Interviewer: The target is a VOC family protein: MRVELRALRLADPPERWEALGFDVSDASCDLGGVRLQLGARGSGITGWTLSGIAVGTREIDGLETEVAGEVSPPEAATHPNGALAVDHVVVTTPDFERTATALDVAGMSLRRVVERRDGGRMGFRRLGPAILELVETKDGPSGPARFWGLVVVVDDLHALAGRLGEQLASIRDAVQPGRRIATLRASAGLGEAVAFISPERH

The starting nanobody, numbered sequentially, is: EVQLVESGGGLVQTGGSLRLSCTASGSIDDFNYMGWYRQVPGTQYELVAGIFSSGSTDYEDSVKGRFTISRDNAKNTLYLQMNSLKPEDTGMYYCAGLKLGSEDLSWGQGTQVTVSS

Predicted complex (target, then binder):
């Protein structure tokens, strides 16, 4: 069974996501088959829900994990800001091999690994509608993996820039050819890192 | 393309202090993660200290308690305060930043730190 990302739990209050132009209902924000569950206790992204992994899984190298049953993904929601989907969920780790091994044991072997100039690694694996990105931070051998942030697909990045003004950094080329991306600045008040990316072309 | 420029390196005696600065051509608030790296020639880069846009920090064990990373978005500057310096802290120090969706860091040119015994 394929492992898929079904939900992310975020500590951000729902009104902060509404202020950015997302459609929020019952403290939830649906992005192309992934549900953001807002208002969680803690800070930033506090956990994820995965389908296709072993029942009873509670964590993967420190990442708080819930297991989804055989339920359909949520329908695509329409958002005033043009948001369509989660493109990436991003996890950091001080110990790339330890985290990669834990992911592999859970059925999420990394499919591509790249090495940065500093010798740090980045690994990638599709989890249904979204991509898991693992980023090595080299903080020493201790400490668990941590959620860092997410990248959201938006239908018109220039229109979003107009809506958000100074809360959104300058639009730049994404790594993927033909896509554009912009960072949501920390002044927007979210507890996790967020960026917005233009859609893939056919 | 964002440029990062380091300053504040130099020669200092064991037990001394230095403060490194890094200024970005764009806003440093554009980076979701920034860090200070060091390299002794012929070796790999070593992450010394990192700071997330949330304000959370991480330190390499050998500098914990002696070095402090901070960022001042109003001054568009990342800092590394280095206290109780040791000869083994000698190296070229680089500022680097990472944005979500990137597959590599943006790097500065480096600033030399030399700690004499």
């Amino acid at each position: 069974m394929r492992v898929e990302l079904r939900a992310l739990r975020l500590a951000d209050p729902p009104e902060r996501w509404e202020a950015l132009g997302f459609d929020v209902s019952d403290a939830s924000c649906d992005l192309g088959g992934v549900r953001l569950q807002l208002g969680a206790r803690g800070s930033g992204i506090t956990g994820w829900t995965l389908s296709g992994i072993a029942v009873g899984t509670r964590e993967i190298d420190g990442l708080e994990t819930e297991v989804a049953g055989e339920v359909s993904p949520p329908e695509a929601a329409t958002h005033p800001n043009g948001a369509l989907a989660v493109d990436h969920v991003v996890v950091t780790t001080p110990d790339f091999e330890r985290t990669a091994t834990a992911l592999d044991v859970a059925g999420m072997s990394l499919r591509r690994v790249v090495e940065r100039r500093d010798g740090g690694r980045m690994g990638f694996r599709r989890l249904g509608p979204a991509i898991l990105e693992l980023v090595e931070t080299k903080d020493g051998p201790s400490g668990p993996a941590r959620f860092w942030g997410l990248v959201v697909v938006v239908d018109d990045l220039h229109a979003l820039a107009g809506r958000l003004g100074e809360q959104l950094a300058s639009i730049r080329d994404a790594v993927q050819p033909g896509r554009r991306i912009a960072t949501l600045r920390a002044s927007a008040g979210l507890g996790e890192a967020v960026a917005f990316i233009s859609p893939e072309r056919h | 393309e964002v440029q990062l420029v380091e300053s504040g390196g130099g020669l200092v005696q064991t037990g001394g202090s230095l403060r490194l600065s890094c200024t970005a051509s764009g806003s440093i608030d554009d980076f979701n993660y920034m860090g200070w790296y060091r390299q002794v020639p012929g070796t790999q880069y070593e992450l010394v200290a990192g700071i997330f846009s949330s304000g959370s920090t991480d330190y390499e064990d050998s500098v914990k308690g002696r070095f402090t990373i901070s960022r001042d978005n109003a001054k568009n500057t990342l800092y590394l305060q280095m206290n109780s310096l040791k000869p083994e802290d000698t190296g070229m120090y680089y500022c680097a930043g990472l944005k979500l969706g990137s597959e590599d860091l943006s790097w500065g040119q480096g600033t030399q730190v030399t700690v004499s015994s």

Designer: Nothing here is measured; all structures and effects on binding are a model's predictions.

Interviewer: How does predicted affinity change with L100→E in the binder's CDR3?

Designer: It falls sharply. L100 nestles among target V90, W148, V151, A193, V194 and A195, and its backbone hydrogen-bonds to target R172. With glutamate, no reliable binding arrangement emerges, probably because burying a charge in that hydrophobic pocket is costly. Leucine stays.

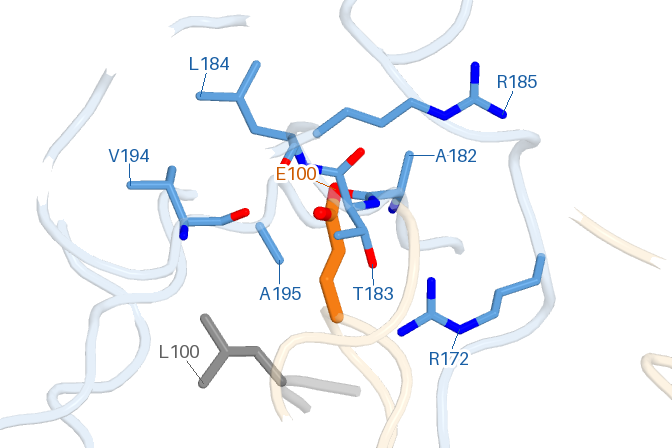
L100→E, overlaid on the parent's pose near target R172, V194 and A195, with the old side chain gray, the new orange and target residues blue. Only one of the repeated predictions is pictured each time, with dashes for its possible hydrogen bonds; the description keeps to bonds found in a majority of the models.

Interviewer: Which direction does predicted affinity move with Y59→F/L98→A?

Designer: Far downward. Binder Y59 in CDR2 only grazes target D139, while L98 in CDR3 rests against target W148. The new design cannot be placed with confidence. Losing leucine's packing is a plausible cause, but the substitutions aren't separated, and neither is kept.

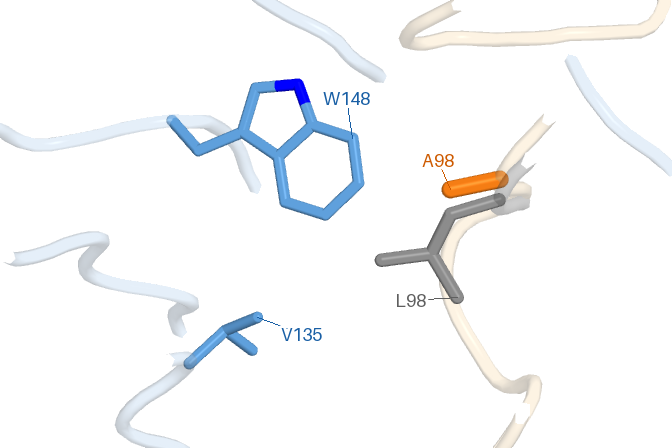
L98→A beside target V135 and W148.

Interviewer: Should N32→Y in CDR1 be considered a gain-of-binding variant?

Designer: No, it is predicted to lose binding and is dropped. Asparagine touches target W148 and A193; tyrosine keeps only W148. Binder D30 also loses its contact with target A169 and its salt bridge to R185, although binder D29 gains that bridge, and binder L100 loses W148. The larger ring may displace its neighbours.

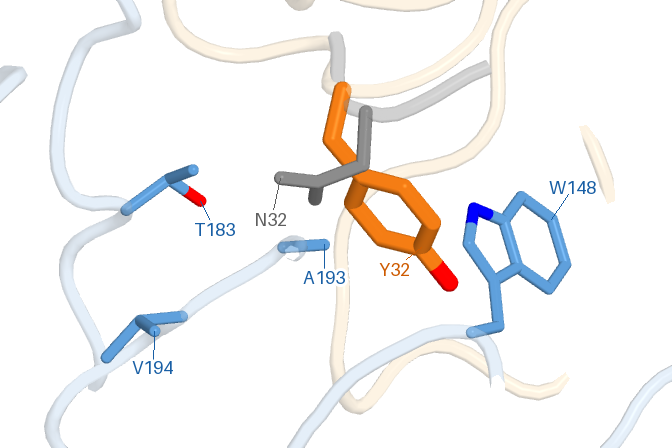
N32→Y with target W148, T183, A193 and V194.

Interviewer: Should I worry that K99→P in CDR3 might wreck binding?

Designer: Yes, binding is predicted to worsen greatly, so lysine stays. It lies against target R172 despite their shared positive charge. Proline removes that repulsion but leaves no convincing complex, perhaps because it constrains the backbone right beside binder L100.

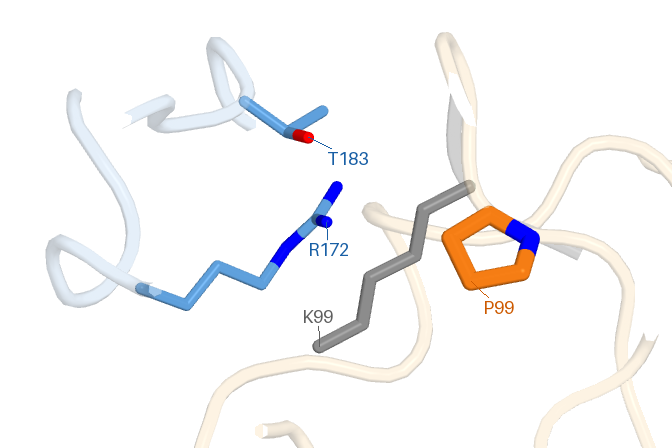
K99→P near target R172 and T183.

Interviewer: Tell me plainly whether D29→A in CDR1 helps or harms.

Designer: It helps predicted binding and joins the parent sequence. Both residues contact target R185, but alanine gives up a hydrogen bond to target A186's backbone, and binder Y45 loses contact with target D118. Those losses don't explain the gain.

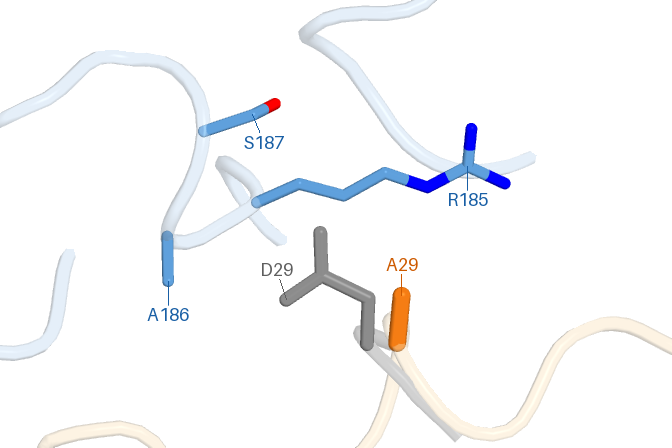
D29→A alongside target R185, A186 and S187.

Interviewer: Describe the change in predicted affinity with F52→Y in CDR2.

Designer: It rises, and Y52 is carried forward. Either ring sits against target W148. Tyrosine's hydroxyl may suit the polar surroundings, but no new contact accounts for the improvement.

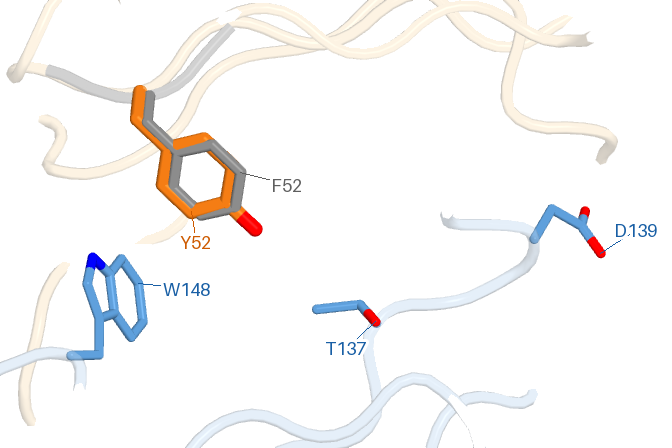
F52→Y with target T137, D139 and W148.

Interviewer: Which way does modelled affinity go with L105→V in CDR3?

Designer: Steeply downward, so leucine remains. In the parent sequence it leans on target D118; with valine, the binder's placement becomes uncertain. A shorter side chain that branches near the backbone may lack reach or alter the loop's shape.

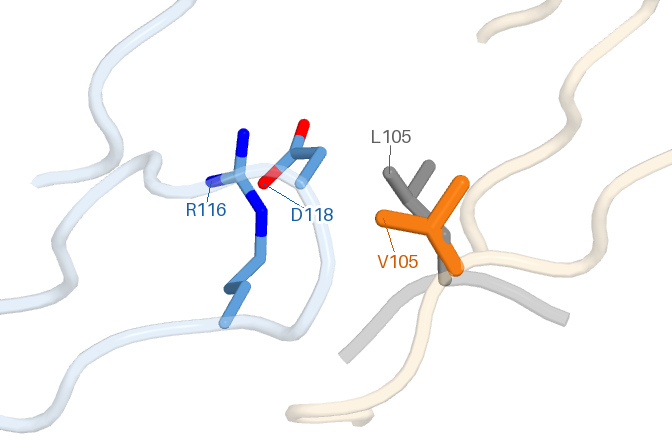
L105→V near target R116 and D118.

Interviewer: Does Y52→S/D104→G count as a gain-of-binding variant?

Designer: No, predicted binding drops heavily, and neither substitution is kept. Binder Y52 meets target W148, while D104 in CDR3 contacts target R116 and hydrogen-bonds to R117's backbone. This design finds no dependable fit. It removes a ring and probably loosens the loop, and either could be responsible.

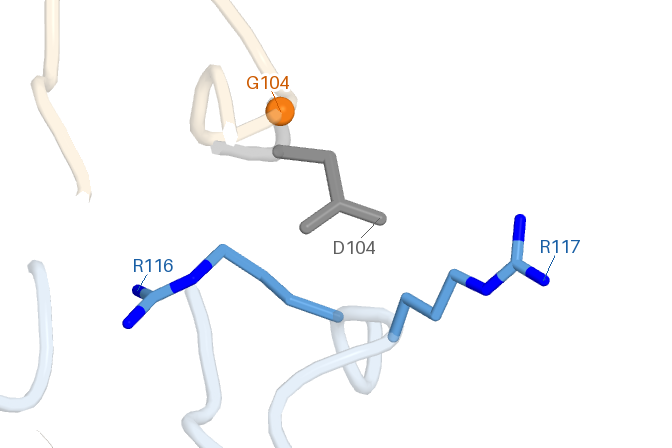
D104→G beside target R116 and R117.

Interviewer: Should I be concerned about D104→W?

Designer: Yes, binding is expected to be much weaker, so D104 stays. Where aspartate fits against target R116 and R117, tryptophan yields no trustworthy arrangement. A small acid seems better suited to this arginine-rich edge than a bulky ring.

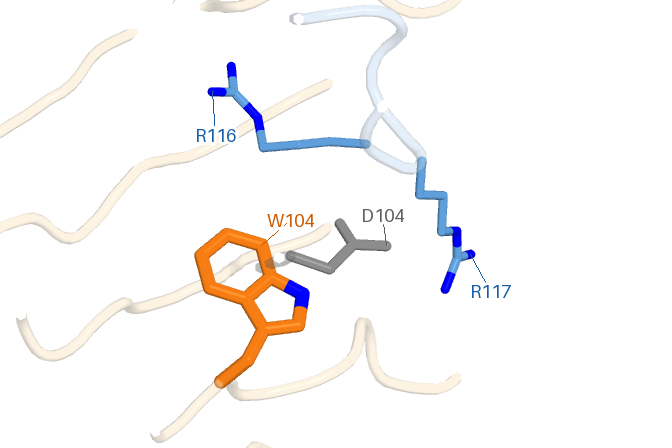
D104→W, overlaid on the parent's pose, with target R116 and R117.

Interviewer: Plainly, does Y52→M help or harm?

Designer: It harms predicted binding badly, and tyrosine stays. Methionine still reaches target W148, though binder L98 loses a contact with target M122. A flexible chain may replace a flat ring poorly, but the contacts hardly explain so large a drop.

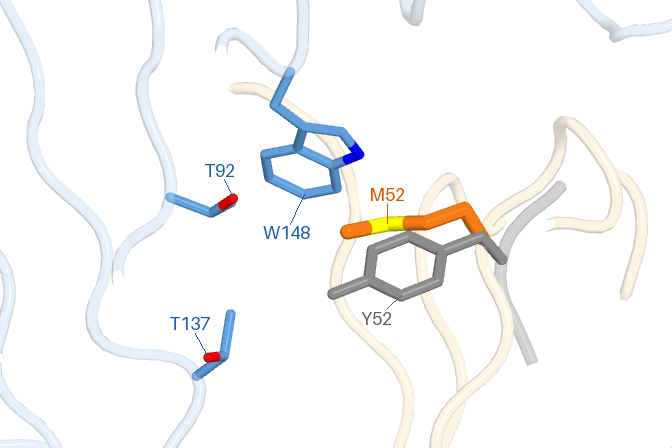
Y52→M with target T92, T137 and W148.

Interviewer: What happens to predicted affinity with G101→S/S102→T in CDR3?

Designer: It falls a long way, and both are discarded. Binder G101 only brushes target H88, V175 and I181, and S102 skims target M122, E133, R172 and V175. With both enlarged, no clear bound position emerges. The turn may lack room or need glycine's flexibility, but neither substitution is isolated.

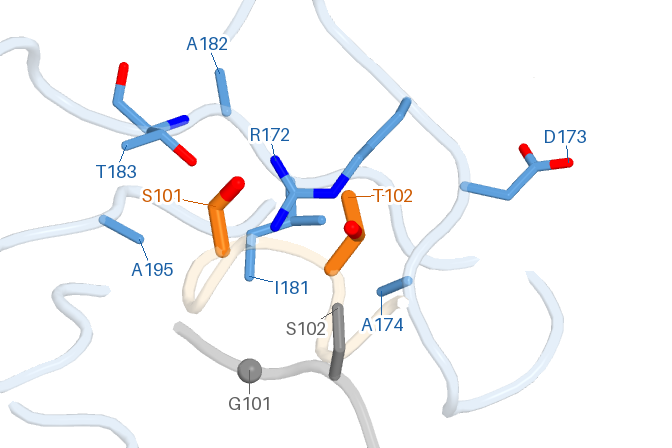
G101→S/S102→T, overlaid on the parent's pose, near target R172, I181 and T183.

Interviewer: Which direction does computed affinity take with D58→Y/S102→D?

Designer: Upward, and both enter the parent sequence. Binder D58 in CDR2 has no consistent contact at this stage, whereas tyrosine rests against target D139. At binder position 102, aspartate replaces serine's glancing contacts with a salt bridge to target R172. The added packing, the charge pairing or both could contribute.

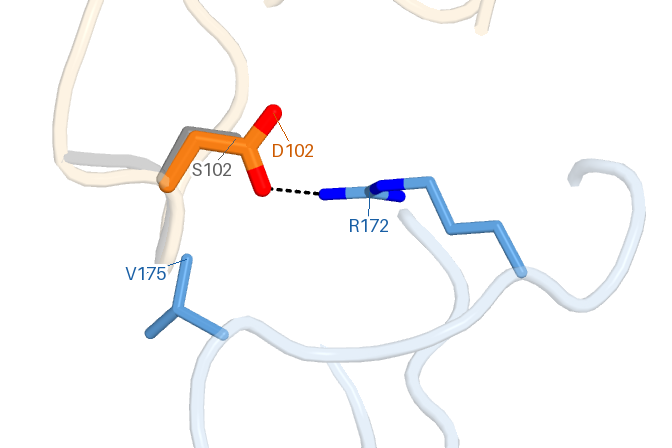
S102→D beside target R172 and V175.

Interviewer: Is Y58→I/E103→S a gain-of-binding variant?

Designer: No, it loses predicted binding and is set aside. Isoleucine retains tyrosine's contact with target D139. Binder E103 in CDR3 forms a salt bridge with target R112 and lies against F124 and V175, whereas serine merely grazes target R116, M122 and V175. The lost bridge is a likely factor, though isoleucine may also matter.

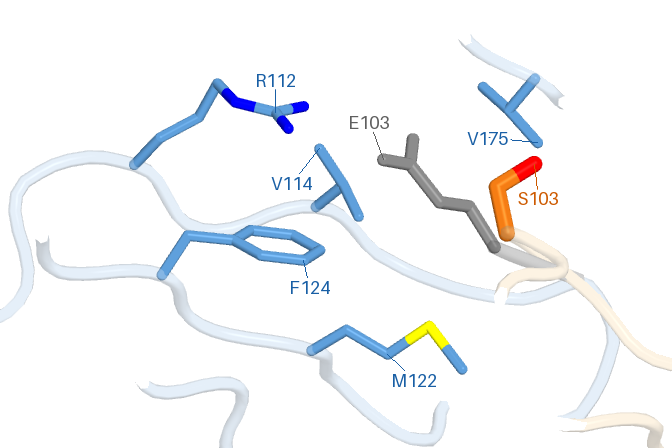
E103→S with target R112, M122, F124 and V175.

Interviewer: Should I worry about L105→F?

Designer: No, it seems to leave predicted binding about where it is, and the parent sequence keeps leucine. Both residues contact target R116 here. Given the valine result, this position may need reach, or branching farther from the backbone, while extra bulk adds little.

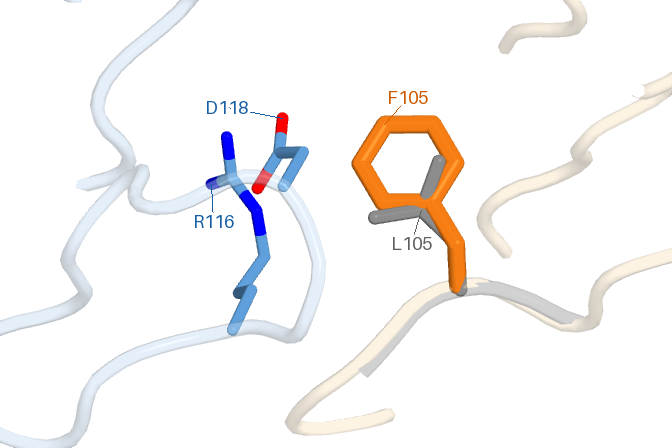
L105→F near target R116 and D118.

Interviewer: Tell me whether Y52→R helps or harms.

Designer: It harms predicted binding and isn't kept. Arginine gains a salt bridge with target D139 but gives up tyrosine's contact with target W148. The charge pair apparently doesn't repay the lost aromatic packing.

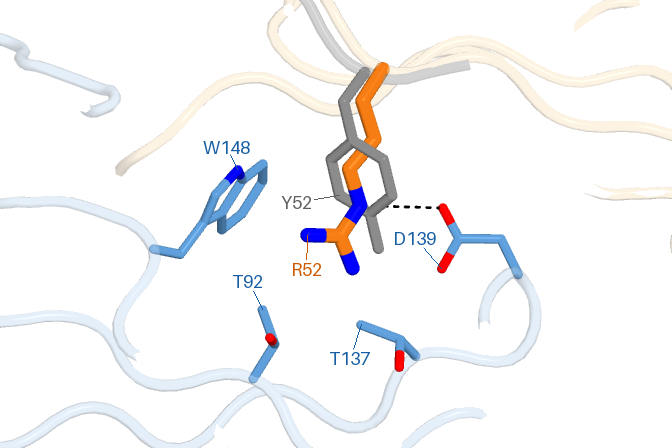
Y52→R with target T92, T137, D139 and W148.

Interviewer: Which design is best overall?

Designer: D29→A/F52→Y/D58→Y/S102→D has a confidently modelled interface and is predicted to bind far better than the start: EVQLVESGGGLVQTGGSLRLSCTASGSIADFNYMGWYRQVPGTQYELVAGIYSSGSTYYEDSVKGRFTISRDNAKNTLYLQMNSLKPEDTGMYYCAGLKLGDEDLSWGQGTQVTVSS

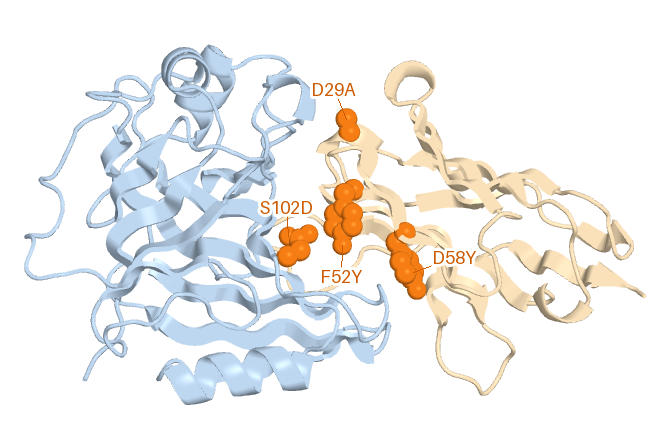
The final complex, with the target pale blue, the binder pale orange and the substituted side chains as orange spheres.

Interviewer: What does this target want from a binder?

Designer: The predictions favor a hydrophobic centre, with binder L100 in the pocket around target V90, V151 and A195. Target W148 is surrounded by binder Y33, L98, a compact N32 and an aromatic residue at 52, preferably tyrosine.

Around that centre, they favor acids facing the target's arginines: binder D30 with R185, D102 with R172, E103 with R112 and D104 beside R116. The binder also fares well with alanine at 29, tyrosine at 58 and leucine or phenylalanine at 105, though the evidence for positions 58, 98, 102 and 103 comes from paired substitutions.

They argue against an acid at binder position 100, proline at 99, large rings at 32 or 104, valine at 105, losing the ring at 52, or enlarging 101 and 102 together.